Engineer: The target is a gamma-glutamylcyclotransferase family protein from unclassified Spirochaetota, and the site is mostly helices and loops.

Target sequence: MLLFVYGSLMKHAPNHYVIAQQAKFVAQGTIRAVLYDLGIGFPGAIEDKNAEGVYGEVYELPDSELEGLDQFEGCDPVDKANSLYYRKITEVTTFKKETLKAWVYFLVPSRLKTFTSEKITGGRWQ

Starting nanobody: QVQLVESGGGLVQAGGSLRLACIASGRTDSIRGMAWFRQAPGKEREFVAAILIKIGKLYYGESVKGRFTISRDNAKNTVYLQMNRLKPEDTAVYFCAAHVLFYGDDDGPVMEQFWGQGTQVTVSS

This is the structural model for those sequences.
């Protein structure tokens, strides 16, 4: 499966270790979302087809890695109401203007109010 | 609230072994994962090892793979780092971290990361 990461799982980010041993880099690109700093060292992206975009990295991983990722992200794939992030196959536009479909962990929108959050202009975590 | 206390650091000769412990207290049933990081003077914090509590999945940094082993004693809320074949470049302050998911009354889960104060490991040549 393909996974798009835009926050703490990126190559030089603190939690990249969650994917590092199994991941093969594919591309850099963007998704249509608004990026928020959640004030706890992690960002959250909220889907928005009209947004300028969120920068990230696409990796190929074995499908077996999804269980560990769901646990790490606080994602229950059958119960979004009890999730911090939900995952969705999402269109990624690469820097070469090609389209890929990848899993993305989006923040459940109602969770935004539980943080002291700030929108990140430019859509890049750093 | 989760509190983490590291122990087991010290001075050891190159080629030797140490075992670090991280004891968690407070709302320990909310812990999703525990990890060890290290930081040498003038360097960025480096990932060492981690364990996802529910599924028991283990992760290791490339520089320690094959030499270090992470494990846990769930009954004691303790995670261990067994460090074998230590090298001078393993000299650092070792930090325990906990990845925690709290369920609030109104709005579902909130994520937080807690850190210990660190324990010094010094490997002499």
């Amino acid at each position: 499966m393909l996974l798009f990461v835009y926050g703490s799982l990126m190559k030089h980010a603190p939690n990249h270790y969650v994917i590092a041993q199994q991941a093969k880099f594919v591309a850099q690109g963007t998704i249509r979302a608004v990026l928020y700093d959640l004030g706890i060292g992690f960002p959250g992206a909220i889907e928005d087809k009209n947004a300028e975009g969120v920068y990230g990295e696409v990796y190929e991983l074995p499908d077996s890695e999804l269980e560990g990722l769901d646990q790490f992200e606080g994602c229950d794939p059958v119960d979004k109401a009890n999730s911090l992030y939900y995952r969705k196959i999402t269109e990624v536009t690469t820097f070469k203007k090609e389209t890929l479909k990848a899993w993305v962990y989006f923040l459940v929108p109602s969770r935004l109010k539980t943080f002291t959050s700030e929108k990140i202009t430019g859509g890049r975590w750093q | 609230q989760v509190q983490l206390v590291e122990s087991g650091g010290g001075l050891v000769q190159a080629g030797g072994s140490l075992r670090l412990a991280c004891i968690a207290s407070g709302r320990t049933d909310s812990i999703r994962g525990m990890a060890w990081f290290r930081q040498a003077p003038g360097k960025e914090r480096e990932f060492v090892a981690a364990i996802l509590i529910k599924i028991g999945k283990l992760y290791y940094g490339e520089s320690v793979k094959g030499r270090f082993t992470i494990s846990r004693d769930n009954a004691k809320n303790t995670v261990y780092l067994q460090m074998n074949r230590l090298k001078p470049e393993d000299t650092a302050v070792y930090f325990c971290a906990a990845h925690v998911l709290f369920y609030g009354d109104d709005d579902g889960p909130v994520m937080e990361q807690f850190w210990g104060q660190g324990t010094q490991v010094t490997v002499s040549s």

How are swaps judged?

Analyst: All structures and effects on binding are computed by a model, not measured. Each trial is compared with the baseline, the best design so far. Numbering runs sequentially along each chain, and residues are the nanobody's unless marked as the target's.

Engineer: Trial 1 makes I55Q in CDR2 and M111F in CDR3. I55 touches target E67, and M111 lies against target F42, E73 and L84. What happens?

Analyst: The variant is expected to be a much weaker binder. It has no reliable modelled placement, so contacts cannot explain why.

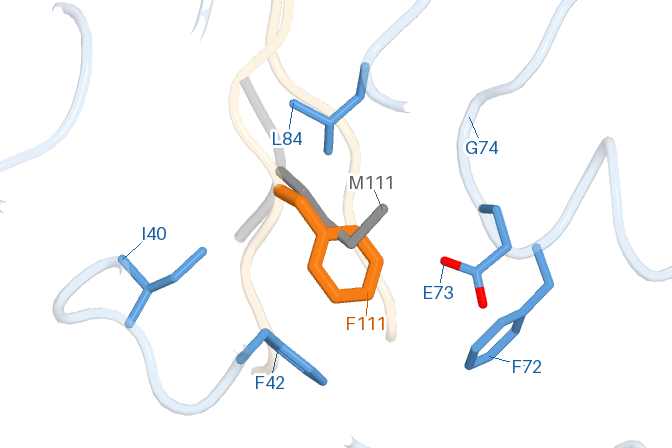
M111F near target F42, F72, E73 and L84, with the old side chain gray, the new one orange and target residues blue. In every panel, a dashed line is a polar contact in that particular model; only those that persist from model to model count as bonds in the text.

Engineer: Trial 2 pairs L52M in CDR2 with Q113E in CDR3. L52 rests on target G68, while Q113 grazes target N15 and F42.

Analyst: The pair is predicted to be helpful and enters the baseline. M52 reaches target Q71 and F72, and E113 settles against target F42. Flexible methionine may fit better, though neither swap is tested alone.

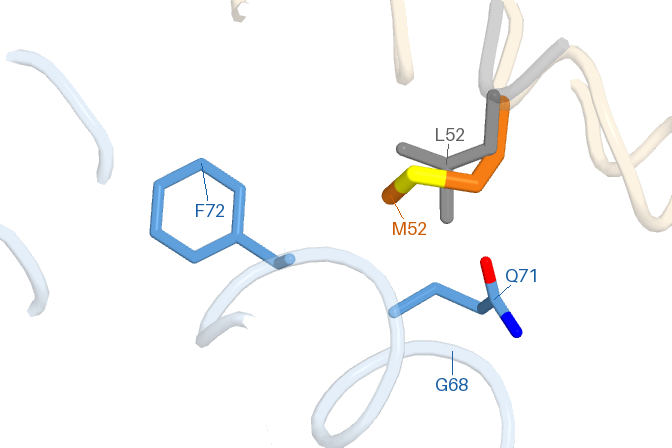
L52M with target G68, Q71 and F72.

Engineer: Trial 3 is G108L, at a CDR3 glycine that skims target R111.

Analyst: It is expected to hurt. Leucine meets target R111 and T114, but P109 loses target N82, so the bulk may displace its neighbor.

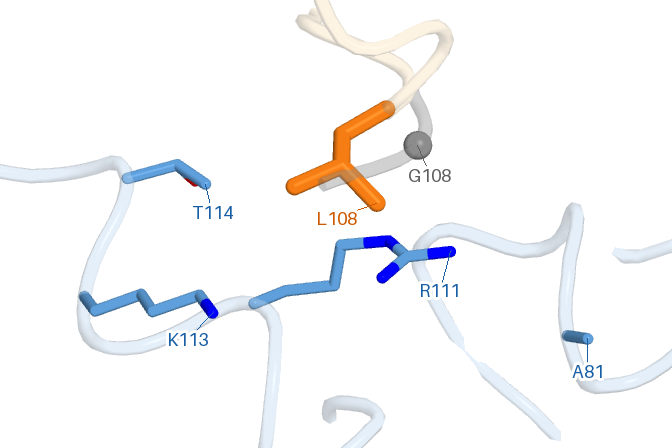
G108L with target R111 and T114.

Engineer: Trial 4 combines I55L and M111F, replacing the contacts with target E67 and with target F42, E73 and L84.

Analyst: This design is inferior by the score. L55 touches target Q71, and F111 adds target F72, G74 and Y85, while P109 loses target R111. The ring may shift the loop despite touching more, but its effect is not isolated.

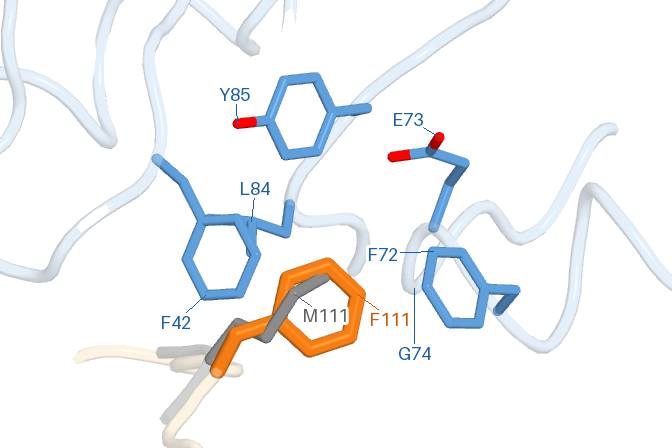
M111F among target F42, F72, E73, L84 and Y85.

Engineer: Trial 5 makes D107Y and G108D in CDR3. D107 touches target T114 and hydrogen-bonds through its backbone to target R111, which G108 only brushes.

Analyst: Together they are predicted to be harmful. D108 forms a salt bridge with target R111, but Y107 finds no lasting partner and V110 loses target F115. The bridge apparently cannot repay those losses.

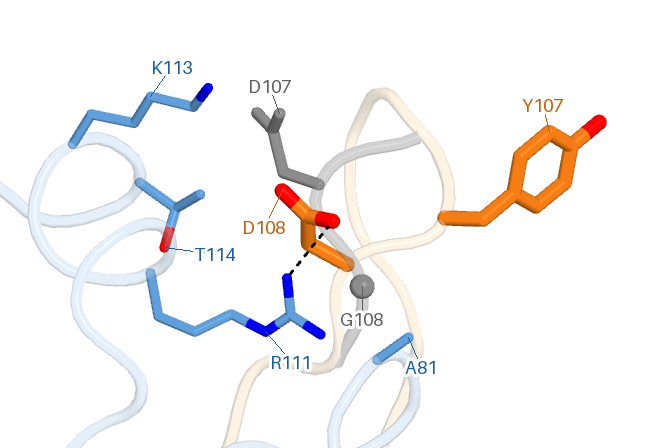
D107Y and G108D near target R111 and T114.

Engineer: What about trial 6, R32N in CDR1? In the baseline, R32 hardly reaches target Q71.

Analyst: It is expected to help and is carried forward. N32 lies against target Q71 and hydrogen-bonds with its side chain and backbone, although L101 loses target L84. A short amide probably suits this close partner better than long arginine.

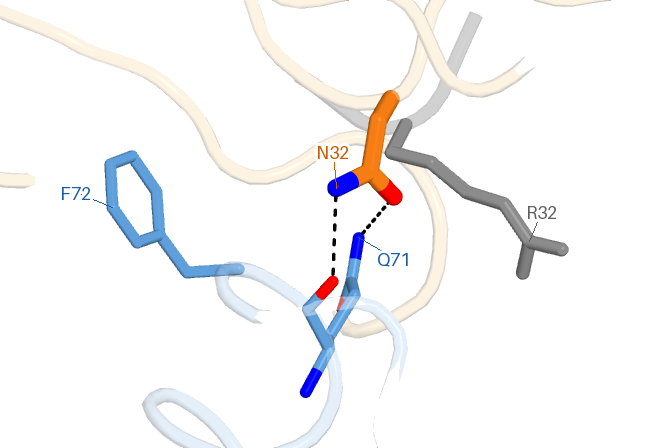
R32N with target Q71 and F72.

Engineer: Trial 7 tries I55L and K57R in CDR2. I55 now touches target E67 and Q71, with a backbone hydrogen bond to the latter. K57 forms a salt bridge with target E65.

Analyst: The pair is predicted to be harmless, without gain, so the baseline stays. L55 keeps the packing but not the hydrogen bond, and R57 preserves the bridge, consistent with conservative swaps.

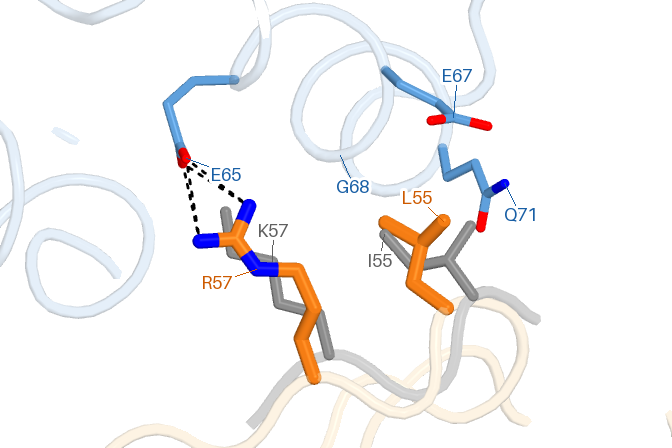
I55L and K57R with target E65, E67 and Q71.

Engineer: Trial 8 makes Y59H in CDR2 and P109A in CDR3. Y59 covers target Y17 and V18, while P109 sits on target N82, S83, L84 and R111.

Analyst: This is expected to be a weaker binder. H59 keeps only target V18, and A109 makes just glancing contacts. Smaller side chains probably surrender too much packing, even though Y103 gains target G74 and L84.

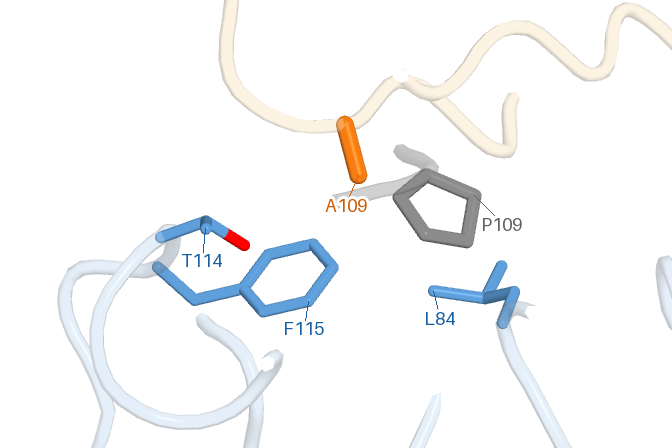
P109A near target L84, T114 and F115, with the old binder laid onto the new pose.

Engineer: Trial 9 combines K57R, Y59F, P109L and M111R. K57 pairs with target E65, Y59 covers target Y17 and V18, P109 spans target N82 to L84 and R111, and M111 meets target F42, E73 and L84.

Analyst: The set is superior by the score and becomes the baseline. Nanobody R111 forms a salt bridge with target E73 and a hydrogen bond to target S8, still lying against target F42 and L84. L109 touches target G74 and S83, and its backbone hydrogen-bonds to target N82 and R111. R57 and F59 keep their partners, while N32 and Y60 give up hydrogen bonds and E113 leaves target F42. Arginine plausibly suits a patch both greasy and acidic, but the credit belongs to the group.

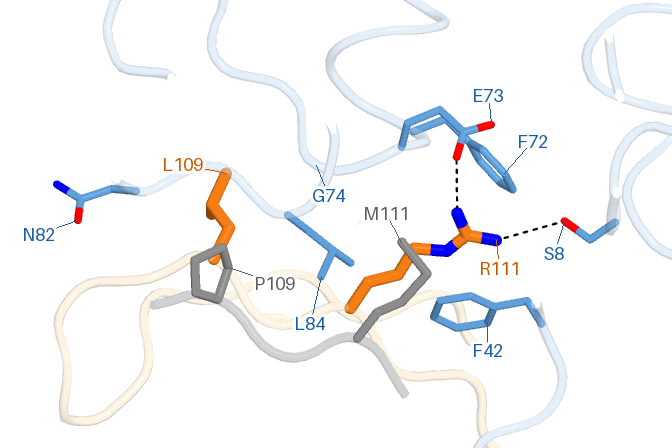
M111R and P109L with target S8, F42, E73, N82 and L84.

Engineer: Trial 10 makes A50L and F59G in CDR2, and Y103H and D107R in CDR3. A50 touches target Y17, and F59 target Y17 and V18. Y103 grazes target D76 and N82, and D107 skims the latter.

Analyst: The combination is expected to hurt. L50 keeps target Y17 and the backbone of R107 bonds to target R111, but G59 only brushes target Q21 and H103 has no stable contact. M52 loses its packing with target F72, and H99 its hydrogen bond there. Removing the ring at 59 may outweigh gains at N32 and elsewhere.

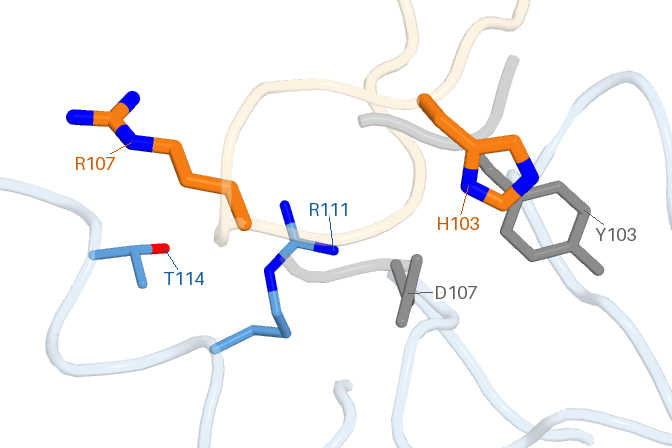
D107R and Y103H with target R111 and T114, the old binder overlaid on the new pose.

Engineer: Trial 11 is G108L on the current baseline, where the glycine lightly touches target N82 and R111.

Analyst: The result is expected to be a stronger binder and becomes the baseline. L108 packs against both, and E113 regains target F42, though L101 loses target G74. The same swap is predicted to be harmful in trial 3. Perhaps the loop accommodates it once the rigid proline next door is gone.

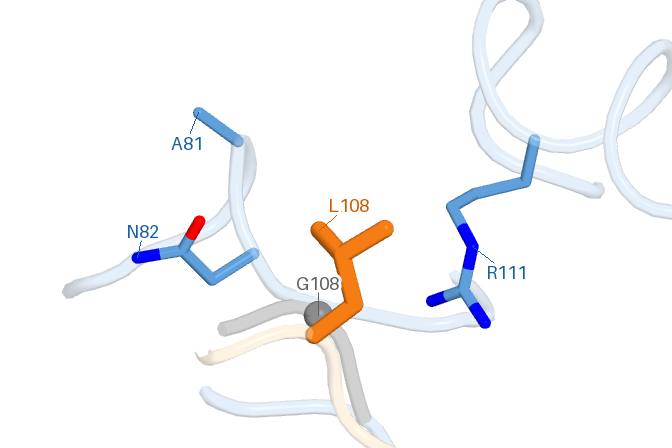
G108L with target A81, N82 and R111.

Engineer: Trial 12 is F59Y, at the ring covering target Y17 and V18.

Analyst: It is level by the score, and F59 stays. Tyrosine makes the same contacts, suggesting that the hydroxyl matters little.

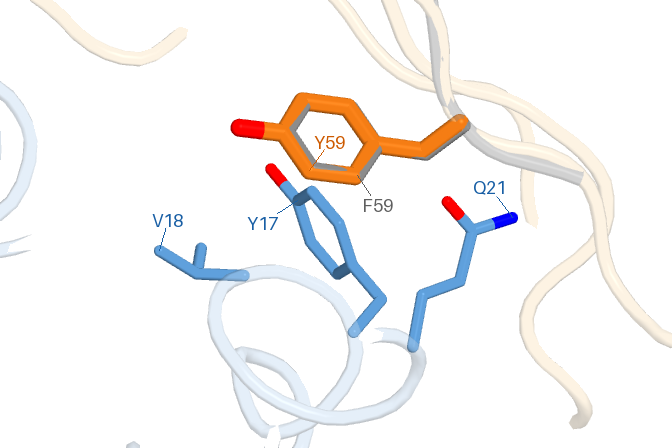
F59Y with target Y17, V18 and Q21.

Engineer: Trial 13 makes R57K, H99P, D107G and R111M. The arginines bridge to target E65 and E73, D107 grazes target N82, and H99 in CDR3 rests on target F72, hydrogen-bonding to its backbone.

Analyst: These are predicted to be very harmful, and no trustworthy complex emerges. Proline cannot donate histidine's hydrogen bond and methionine lacks arginine's charge, but either explanation is conjecture.

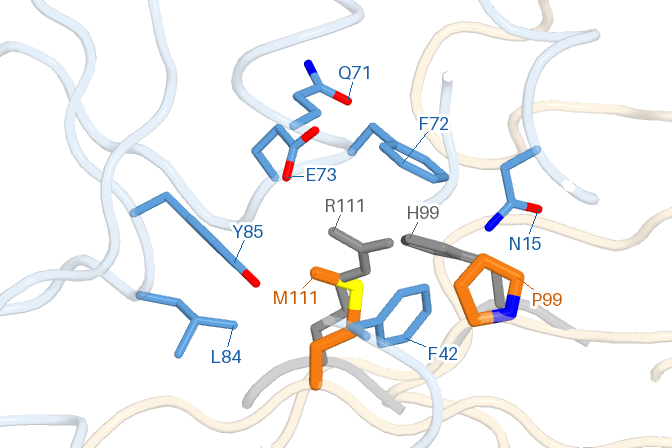
R111M and H99P near target F42, F72 and E73.

Engineer: Trial 14 pairs I55L with F59Y. I55 now only skims target G68 and Q71, while F59 lies on target Y17 and V18.

Analyst: The pair is expected to neither help nor hurt, so the baseline holds. L55 meets its two neighbors more fully, and Y59 keeps the ring's contacts.

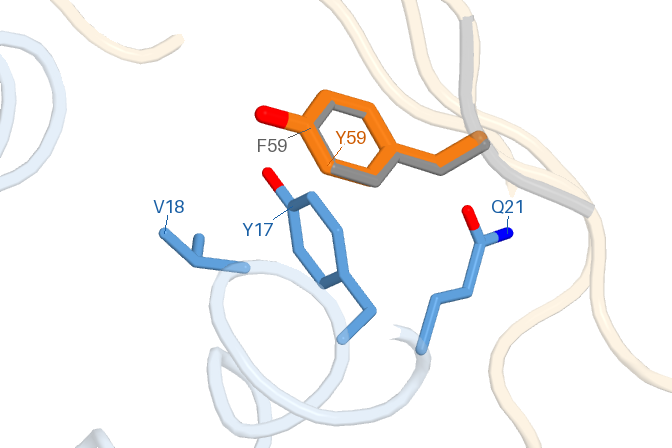
F59Y beside target Y17, V18 and Q21.

Engineer: Trial 15 tests I55L alone, at that same light contact with target G68 and Q71.

Analyst: It is predicted to be harmless but is not kept. Leucine rests against both, so closer packing here seems to add little.

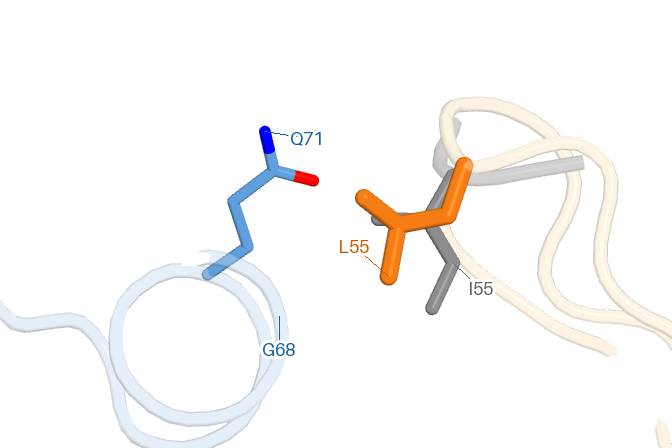
I55L with target G68 and Q71.

Engineer: Trial 16 makes A50E and R111D. A50 touches target Y17, and nanobody R111 engages target S8, F42, E73 and L84.

Analyst: This design is far inferior by the score, with no dependable pose. Aspartate may repel target E73, and glutamate may bury a charge against target Y17, but their effects cannot be separated.

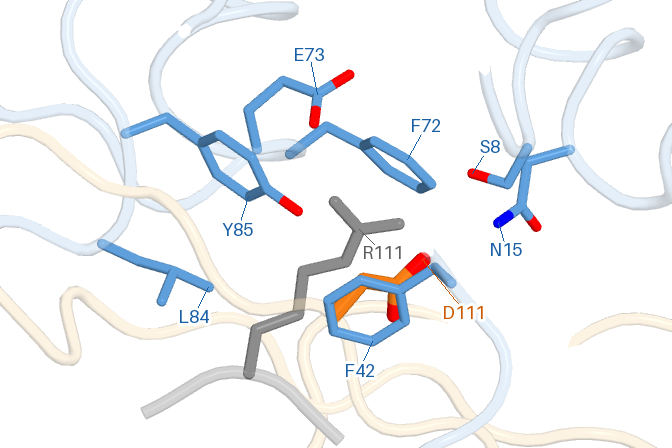
R111D near target S8, F42 and E73, with the variant laid onto the earlier design's pose.

Engineer: Trial 17 is R57Y, at the salt bridge with target E65.

Analyst: That is expected to hurt. Y57 makes no persistent contact, although nanobody R111 gains target F72. Since lysine and arginine both form the bridge, losing the positive charge is the likely cause.

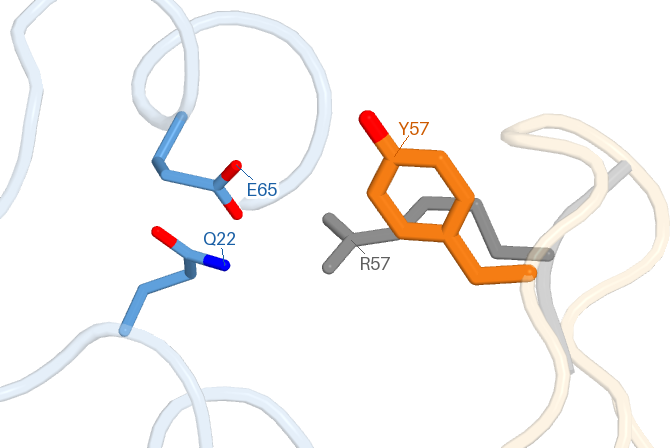
R57Y with target Q22 and E65.

Engineer: Which design is best overall?

Analyst: The one from trial 11, which is expected to be a much stronger binder than the start. It carries R32N, L52M, K57R, Y59F, G108L, P109L, M111R and Q113E.

Final sequence: QVQLVESGGGLVQAGGSLRLACIASGRTDSINGMAWFRQAPGKEREFVAAIMIKIGRLFYGESVKGRFTISRDNAKNTVYLQMNRLKPEDTAVYFCAAHVLFYGDDDLLVREEFWGQGTQVTVSS

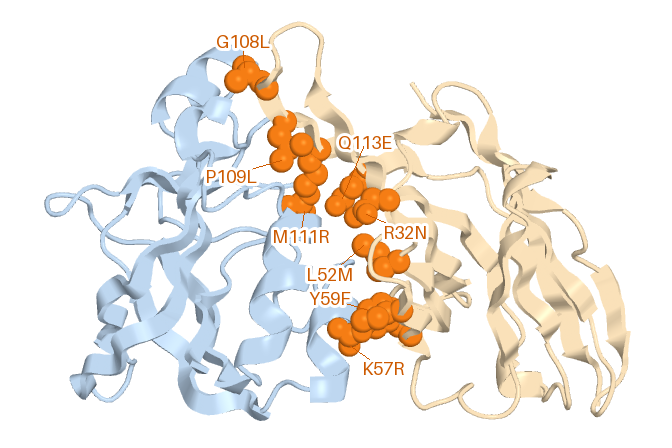
The whole final complex, with the target pale blue, the nanobody pale orange and side chains that differ from the start as orange spheres.

Engineer: What does this target want from a binder?

Analyst: The predictions favor positive charges at 57 and 111, facing target E65 and E73, and nonpolar cover for target Y17 from framework F37 and F47, A50, and phenylalanine or tyrosine at 59. M52 and H99 hold target F72, while E113 meets target N15 and F42. Leucines at 108 and 109 engage target N82 and R111, though the benefit at 108 depends on the surrounding sequence. Asparagine is favored over arginine at 32, even though its contacts do not persist in the final model, and 55 accepts isoleucine or leucine.

The predictions argue against removing the charge at 57. With less certainty, because the swaps come in groups, they also disfavor shrinking 59 or 109, proline at 99, phenylalanine at 111, and acids at 50 or 111.